# Designing a nanobody against glycyl-tRNA synthetase

The target is glycyl-tRNA synthetase from the Parcubacteria group, possibly just one domain of this enzyme, which attaches glycine to its tRNA.

Target sequence: MVWLIARLSISIIISDRSVLVALLEAYQEEDNRIVLKLPARIAPYKAAVFPLLKNKPELVAKAREIYSQLTANSLGPIAWDDRGNIGKRYFAQDEIGTPSCVTVDFDTLEKDTVTVRDRDTMKQETVAISELADFIKKRL

Starting nanobody: QVQLQESGGGLVQAGGSLRLSCAASGNIGYIEFMGWYRQAPGKEREFVAGIVEEREYYADSVKGRFTISRDNAKNTVYLQMNSLKPEDTAVYYCAAVLEDDDYTYWGQGTQVTVSS

The predicted pose of the binder on its target:
């Protein structure tokens, strides 16, 4: 038992040092934001899901469905954020290293598409809901 | 409090055009969403078009015929309605949502009637 505890402690220390180096290398102050460009495997959240507006029940309901879909696909932790304007939410996720932000909007209700914003490029793509889990998985 | 004042409604022949305007006034913070909804008699209010930041959204039934635009300096949103059809007949409501607000502000509504 004692040797198992010592082995776990060494493993934790090695993992903590590797994570610390990755954090130090990922941290960047850019003109318009602070971003943590983490390798996806160590990012606390693998994606975030945003309803465009929190006071539109149809958008929130659809976003919850997509959140549940992504969670069920074993992608890792998925964040939810419905506060503040959409741009502030993107920058908040950038600061904690979330690789992709999924926005559920009025086009989602009509066409079953979402937008996915890339953390590093800040560019957005339109992605069909049916392709979304695979799209995010390829970027992890 | 935010007040929304709509204008531009009226009667028009099928195939015609109208331009709706909605000006926001009062204790205005950051307006995250401005847009248009409509309600025909006996039906629920439905989304027509909206703007969030620089993104424009349209219901499929109006896409290609209606254009939404916004003048941030005047806190005003516009709806250019072209190629109008009788099924576009409704009361059109302006809507606004402020940042971090759970509430939607509504205008009084303006009647649009499209005759055959």
């Amino acid at each position: 038992m004692v040797w198992l505890i010592a082995r776990l402690s060494i493993s934790i220390i090695i993992s903590d040092r590797s994570v610390l180096v990755a954090l130090l290398e990922a941290y960047q102050e850019e003109d318009n934001r602070i971003v943590l460009k983490l390798p996806a495997r160590i990012a606390p959240y693998k994606a975030a899901v945003f309803p465009l507006l929190k006071n539109k029940p149809e958008l929130v309901a659809k976003a919850r469905e997509i959140y549940s879909q992504l969670t069920a696909n074993s992608l890792g932790p998925i964040a939810w954020d419905d506060r503040g304007n959409i741009g502030k939410r993107y920058f908040a996720q950038d600061e904690i290293g979330t690789p992709s932000c999924v926005t559920v909007d009025f086009d989602t209700l009509e066409k079953d598409t979402v937008t996915v914003r890339d953390r590093d490029t800040m560019k957005q793509e339109t992605v069909a809901i049916s392709e979304l889990a695979d799209f995010i998985k390829k970027r992890l | 409090q935010v007040q929304l004042q709509e204008s531009g409604g009226g009667l028009v022949q099928a195939g015609g055009s109208l331009r709706l305007s909605c000006a926001a006034s009062g204790n205005i913070g950051y307006i995250e969403f401005m847009g248009w909804y409509r309600q025909a008699p006996g039906k629920e209010r439905e989304f027509v078009a909206g703007i969030v930041e620089e993104r424009e959204y349209y219901a499929d039934s109006v896409k290609g015929r209606f254009t939404i635009s916004r003048d941030n300096a005047k806190n005003t949103v516009y709806l250019q309605m072209n190629s109008l059809k009788p099924e576009d007949t409704a009361v059109y409501y302006c809507a606004a949502v402020l940042e971090d607000d759970d509430y939607t502000y509504w205008g009084q509504g303006t009647q649009v009637t499209v005759s055959s």

The target site comprises loop residues L52 to K56, N85 and D105, with nearby helices and strands contributing K88, F106, D107, E110, K111 and Q124. Numbering is sequential along each chain, rather than by an antibody scheme.

All structures and outcomes here are computed, not measured. Each round makes substitutions in the nanobody and compares the result with the current lead, initially the starting design.

## Round 1

Q: Do F33I, D100W and D102H make a better or a worse predicted binder?

A: A much worse one. In the lead, F33 in CDR1 rests against target L53 and F106. In CDR3, D100 hydrogen-bonds to the target's G84 backbone and D102 forms a salt bridge with its K54. The variant cannot be placed reliably, so its contacts are unknown.

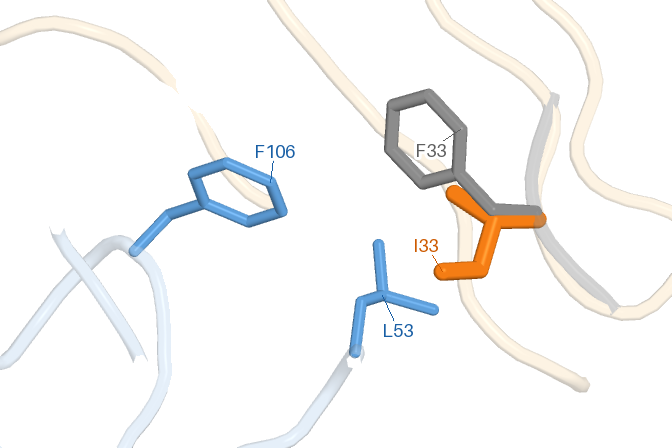
F33I laid onto the earlier design's pose, with the old side chain gray, the new one orange, and target L53 and F106 blue. Throughout, dashed lines are the polar contacts of just the one model drawn; the text goes by what most predictions agree on, which may be fewer bonds.

## Round 2

Q: Is predicted binding better after D100G, D101E and T104D?

A: Better, yes, and this becomes the current lead. D104 keeps threonine's hydrogen bond to target N55 and turns the one to K56 into a salt bridge. Position 101, previously marginal, gains a backbone hydrogen bond to N55, while G100 gives up the bond to target G84. Acid meeting lysine plausibly helps, though no substitution is isolated.

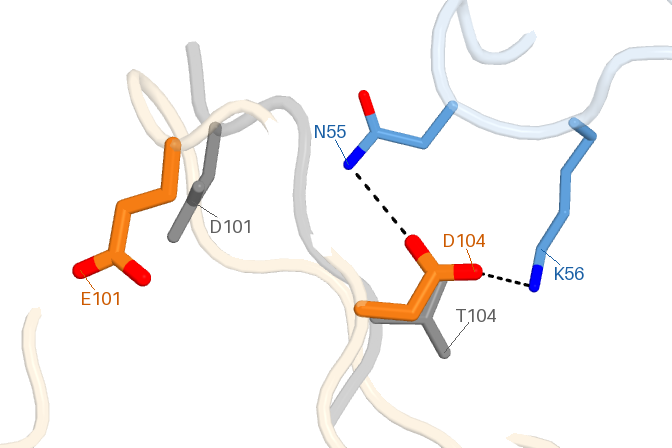
T104D and D101E with target N55 and K56.

## Round 3

Q: Should V97D be avoided?

A: No, it boosts predicted binding and is carried forward. This CDR3 valine merely leans on target N55, whereas aspartate forms a salt bridge with K56. Matching that lysine's charge probably explains the gain. Elsewhere, binder R55 gains a salt bridge with target D107.

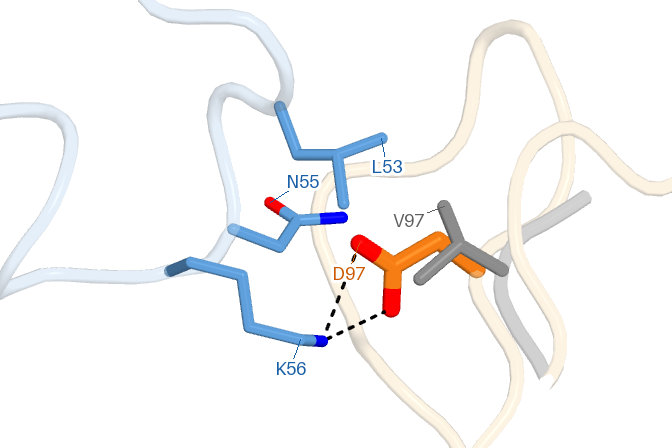
V97D with target L53, N55 and K56.

## Round 4

Q: Do F33M, E53D and E101T strengthen or weaken the modelled complex?

A: They weaken it. M33 still touches target L53 and F106 but loses phenylalanine's contact with K56. Binder position 53, in CDR2, remains peripheral, and T101 keeps the backbone bond to target N55. The missing ring is the likeliest cause.

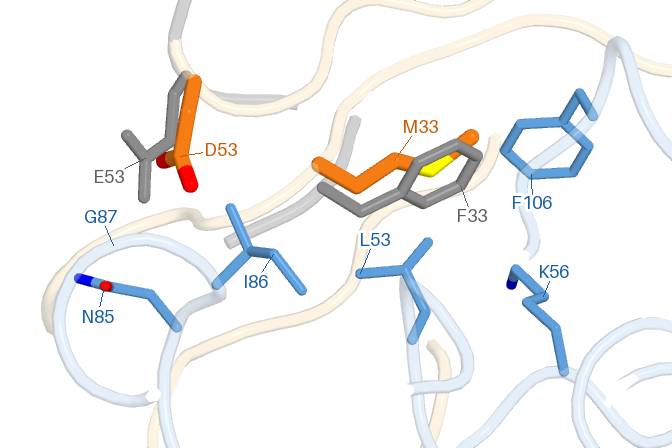
F33M and E53D with target L53, K56, N85, I86, G87 and F106.

## Round 5

Q: Are V52R and Y57F neutral for predicted binding?

A: No, they are highly detrimental, leaving no trustworthy pose. In the lead's CDR2, V52 nestles against target L52 and L53, and Y57 lies across target L52 and D105 to D107. A long, charged arginine may fit poorly against the leucines.

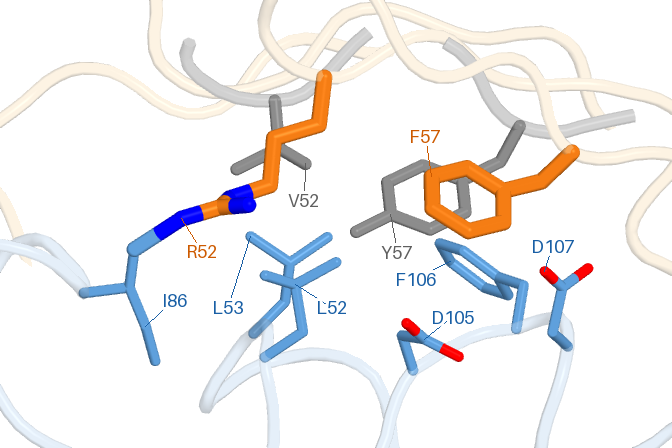
Y57F and V52R with target L52, L53, I86, D105, F106 and D107.

## Round 6

Q: Does E101L make a better or a worse predicted binder?

A: Neither; it stays comparable, and the lead keeps E101. Both residues bond to target N55 through their backbone, which probably explains why the side chain matters little.

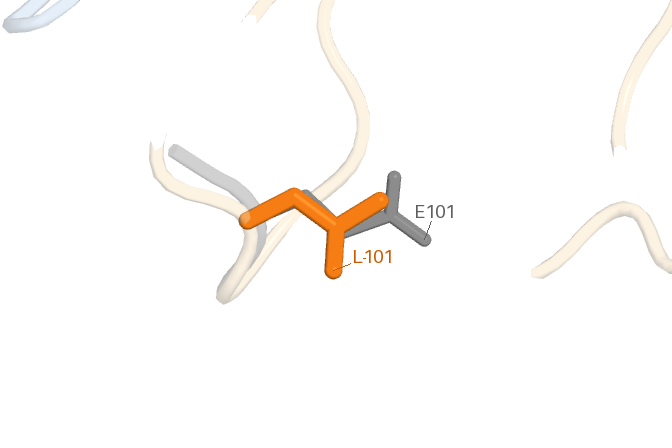
E101L, with no target residue close enough to draw.

## Round 7

Q: Is predicted binding better after E32N, G100W and D104K?

A: No, it is far worse, and the pose becomes uncertain. In the lead, E32 in CDR1 bonds to the target's N85 backbone, G100 grazes its K54, and D104 pairs with its K56. Lysine at 104 could repel K56, although tryptophan's bulk may also contribute.

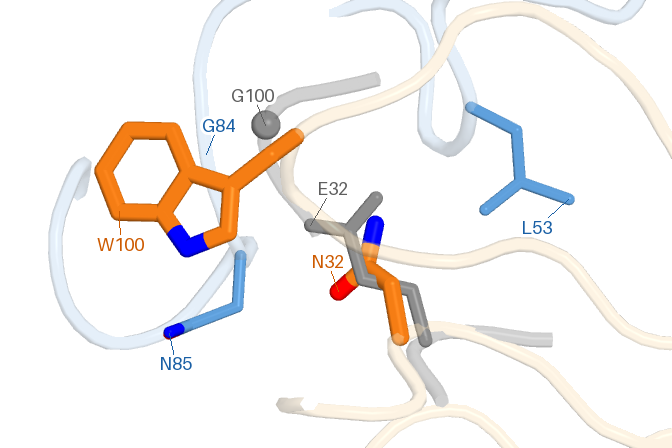
E32N and G100W with target L53, G84 and N85.

## Round 8

Q: Should F33L and Y57F be avoided?

A: As a pair, yes: predicted binding drops. L33 touches only target L53, losing K56 and F106, while F57 preserves tyrosine's packing. Binder R55 and D60 also lose their salt bridges to target D107 and K111. The smaller side chain at 33 is the stronger suspect.

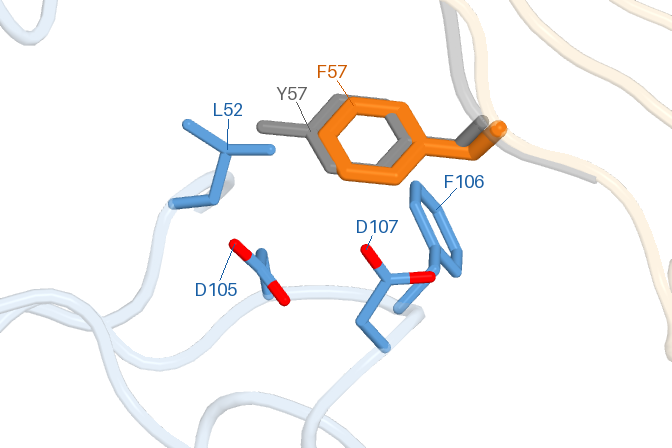
Y57F with target L52, D105, F106 and D107.

## Round 9

Q: Does D97N strengthen or weaken the modelled complex?

A: It weakens it. Asparagine touches target N55 and hydrogen-bonds to K56, but the salt bridge is gone. Since the two side chains are nearly the same shape, the charge itself appears to matter.

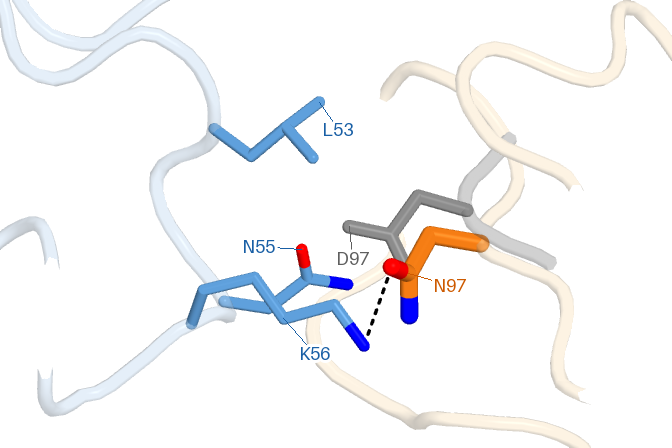
D97N with target L53, N55 and K56.

## Round 10

Q: Are A59P, G100P and E101D neutral for predicted binding?

A: Yes, roughly neutral, so the lead stands. Position 59 in CDR2 still only brushes target E110. P100 and D101 make no lasting contact, so the backbone bond to target N55 goes, as does binder E99's salt bridge to target K88. Those contacts seem dispensable here.

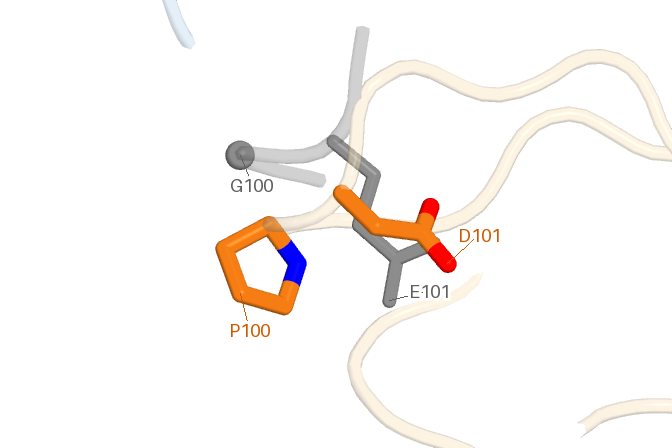
E101D and G100P, with no target residue near enough to show.

## Round 11

Q: Does D97H make a better or a worse predicted binder?

A: A much worse one. Histidine hydrogen-bonds to target N55 instead of pairing with K56, and binder R55 and E101 lose their links to target D107 and N55. A bulkier, largely uncharged ring apparently cannot replace the acid.

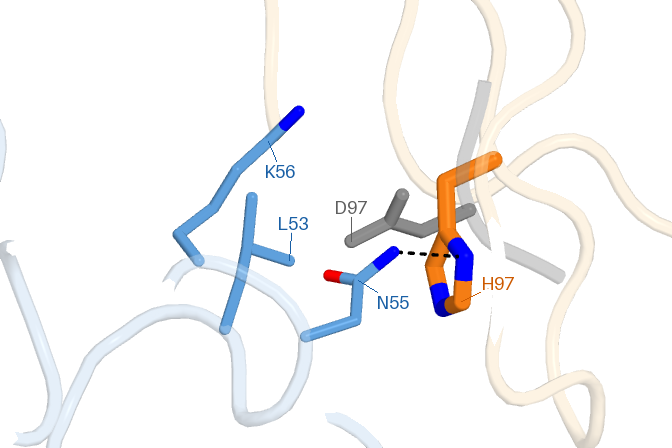
D97H with target L53, N55 and K56.

## Round 12

Q: Is predicted binding better after F33L and Y103S?

A: No, it is worse. L33 again keeps target L53 but loses K56 and F106. Position 103 in CDR3 hardly reaches target N55 with either side chain, so suspicion falls mainly on losing the phenylalanine.

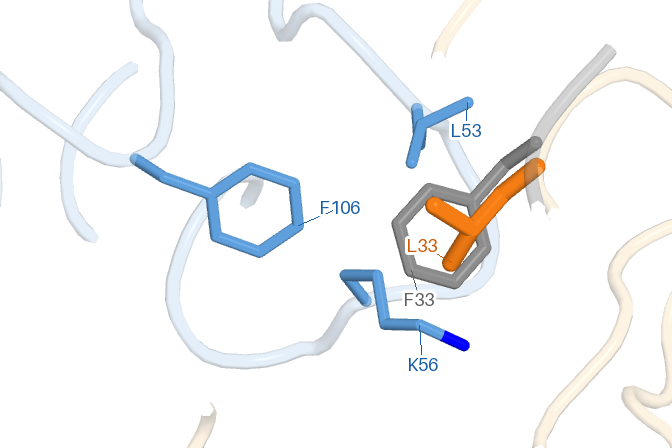
F33L with target L53, K56 and F106.

## Round 13

Q: Should A59R and D104T be avoided?

A: No, they boost predicted binding and give the new lead. The restored T104 hydrogen-bonds to target K56 in place of a salt bridge, while D97 keeps its own. R59, like alanine, only skims target E110, though its charge might complement that acid. The contacts do not clearly explain the gain.

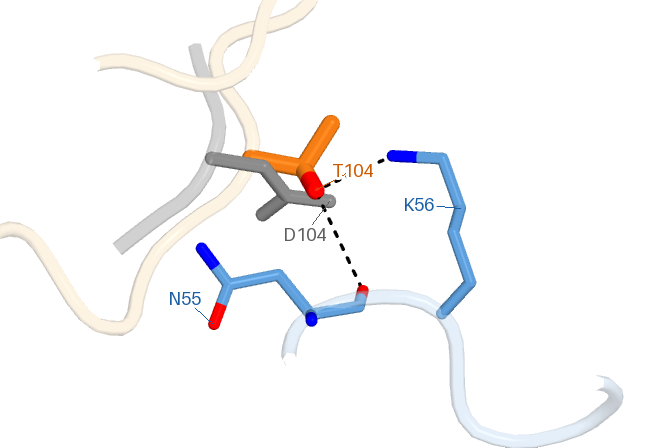
D104T with target N55 and K56.

## Round 14

Q: Do V52M, R59K and D102L strengthen or weaken the modelled complex?

A: They weaken it greatly. M52 retains contact with target L52 and L53, and K59 settles against target E110. L102 touches target K54 and gains a backbone bond to N55, but cannot keep aspartate's salt bridge to K54. That loss is a plausible cause, though it is not isolated.

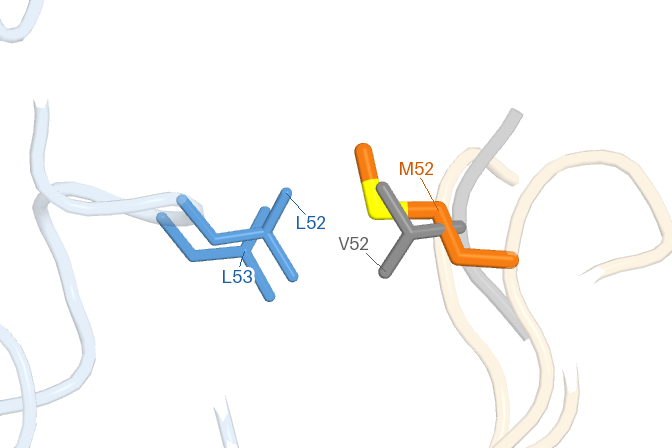
V52M with target L52 and L53.

## Round 15

Q: Are R59A and D97L neutral for predicted binding?

A: No, they are severely detrimental, and no dependable pose emerges. Position 59 lies at the fringe near target E110, and earlier leads tolerate alanine there. Leucine at 97 cannot form the salt bridge to target K56, making it the likelier culprit.

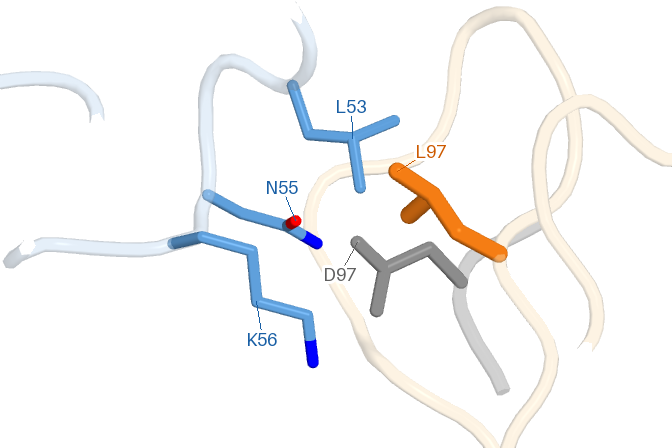
D97L with target L53, N55 and K56.

## Round 16

Q: Do E53L and G100D make a better or a worse predicted binder?

A: Neither; it stays comparable, and the lead is retained. Binder position 53 trades contact with target N85 for I86, a reasonable partner for leucine. Position 100 stays clear of the target as either residue.

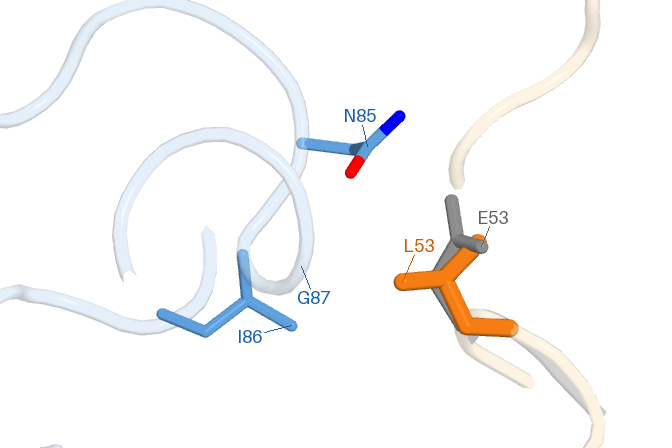
E53L with target N85, I86 and G87.

## Round 17

Q: Is predicted binding better after D97Y, E101Q and D102Y?

A: No, it is far worse, with no reliable placement on the target. In the lead, D97 and D102 pair with target K56 and K54, and E101's backbone bonds to K54 and N55. Removing these acids probably leaves the lysine-rich loop without its charge partners.

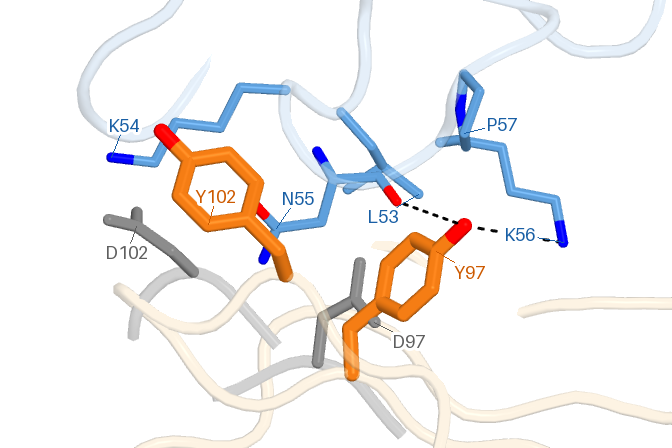
D97Y and D102Y with target L53, K54, N55, K56 and P57.

## What this target wants

The best design comes from round 13 and carries A59R, V97D, D100G and D101E. It is predicted to bind far better than the starting nanobody, with a confidently modelled interface.

Final sequence: QVQLQESGGGLVQAGGSLRLSCAASGNIGYIEFMGWYRQAPGKEREFVAGIVEEREYYRDSVKGRFTISRDNAKNTVYLQMNSLKPEDTAVYYCAADLEGEDYTYWGQGTQVTVSS

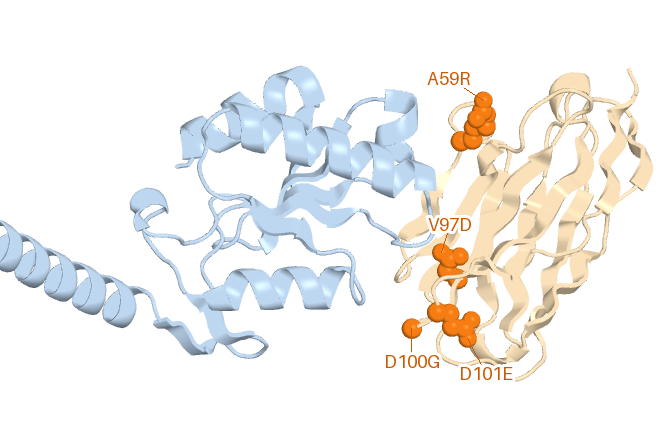
The whole final complex, with the target pale blue, the binder pale orange, and side chains that differ from the start as orange spheres.

The predictions favor an acidic CDR3 facing the target's K54 to K56 loop. Aspartate at binder position 97, paired with K56, has the clearest support from single substitutions. D102, paired with K54, also looks valuable, though it is only ever changed alongside other residues. Threonine or aspartate at 104 can engage K56.

They also favor nonpolar and aromatic packing against target L52, L53 and F106, supplied by binder F33, V52 and Y57, with framework F47 alongside. At the edge, binder D60 pairs with target K111, and R59 arrives in an improving pair without clear individual credit.

Binder positions 53 and 101 appear permissive, and 100 accepts glycine, proline or aspartate. The predictions argue against removing the charge at 97 or 102, replacing the ring at 33, or enlarging 52. Tryptophan at 100 and lysine at 104 also warrant caution, as both occur only in combinations with much poorer predicted binding.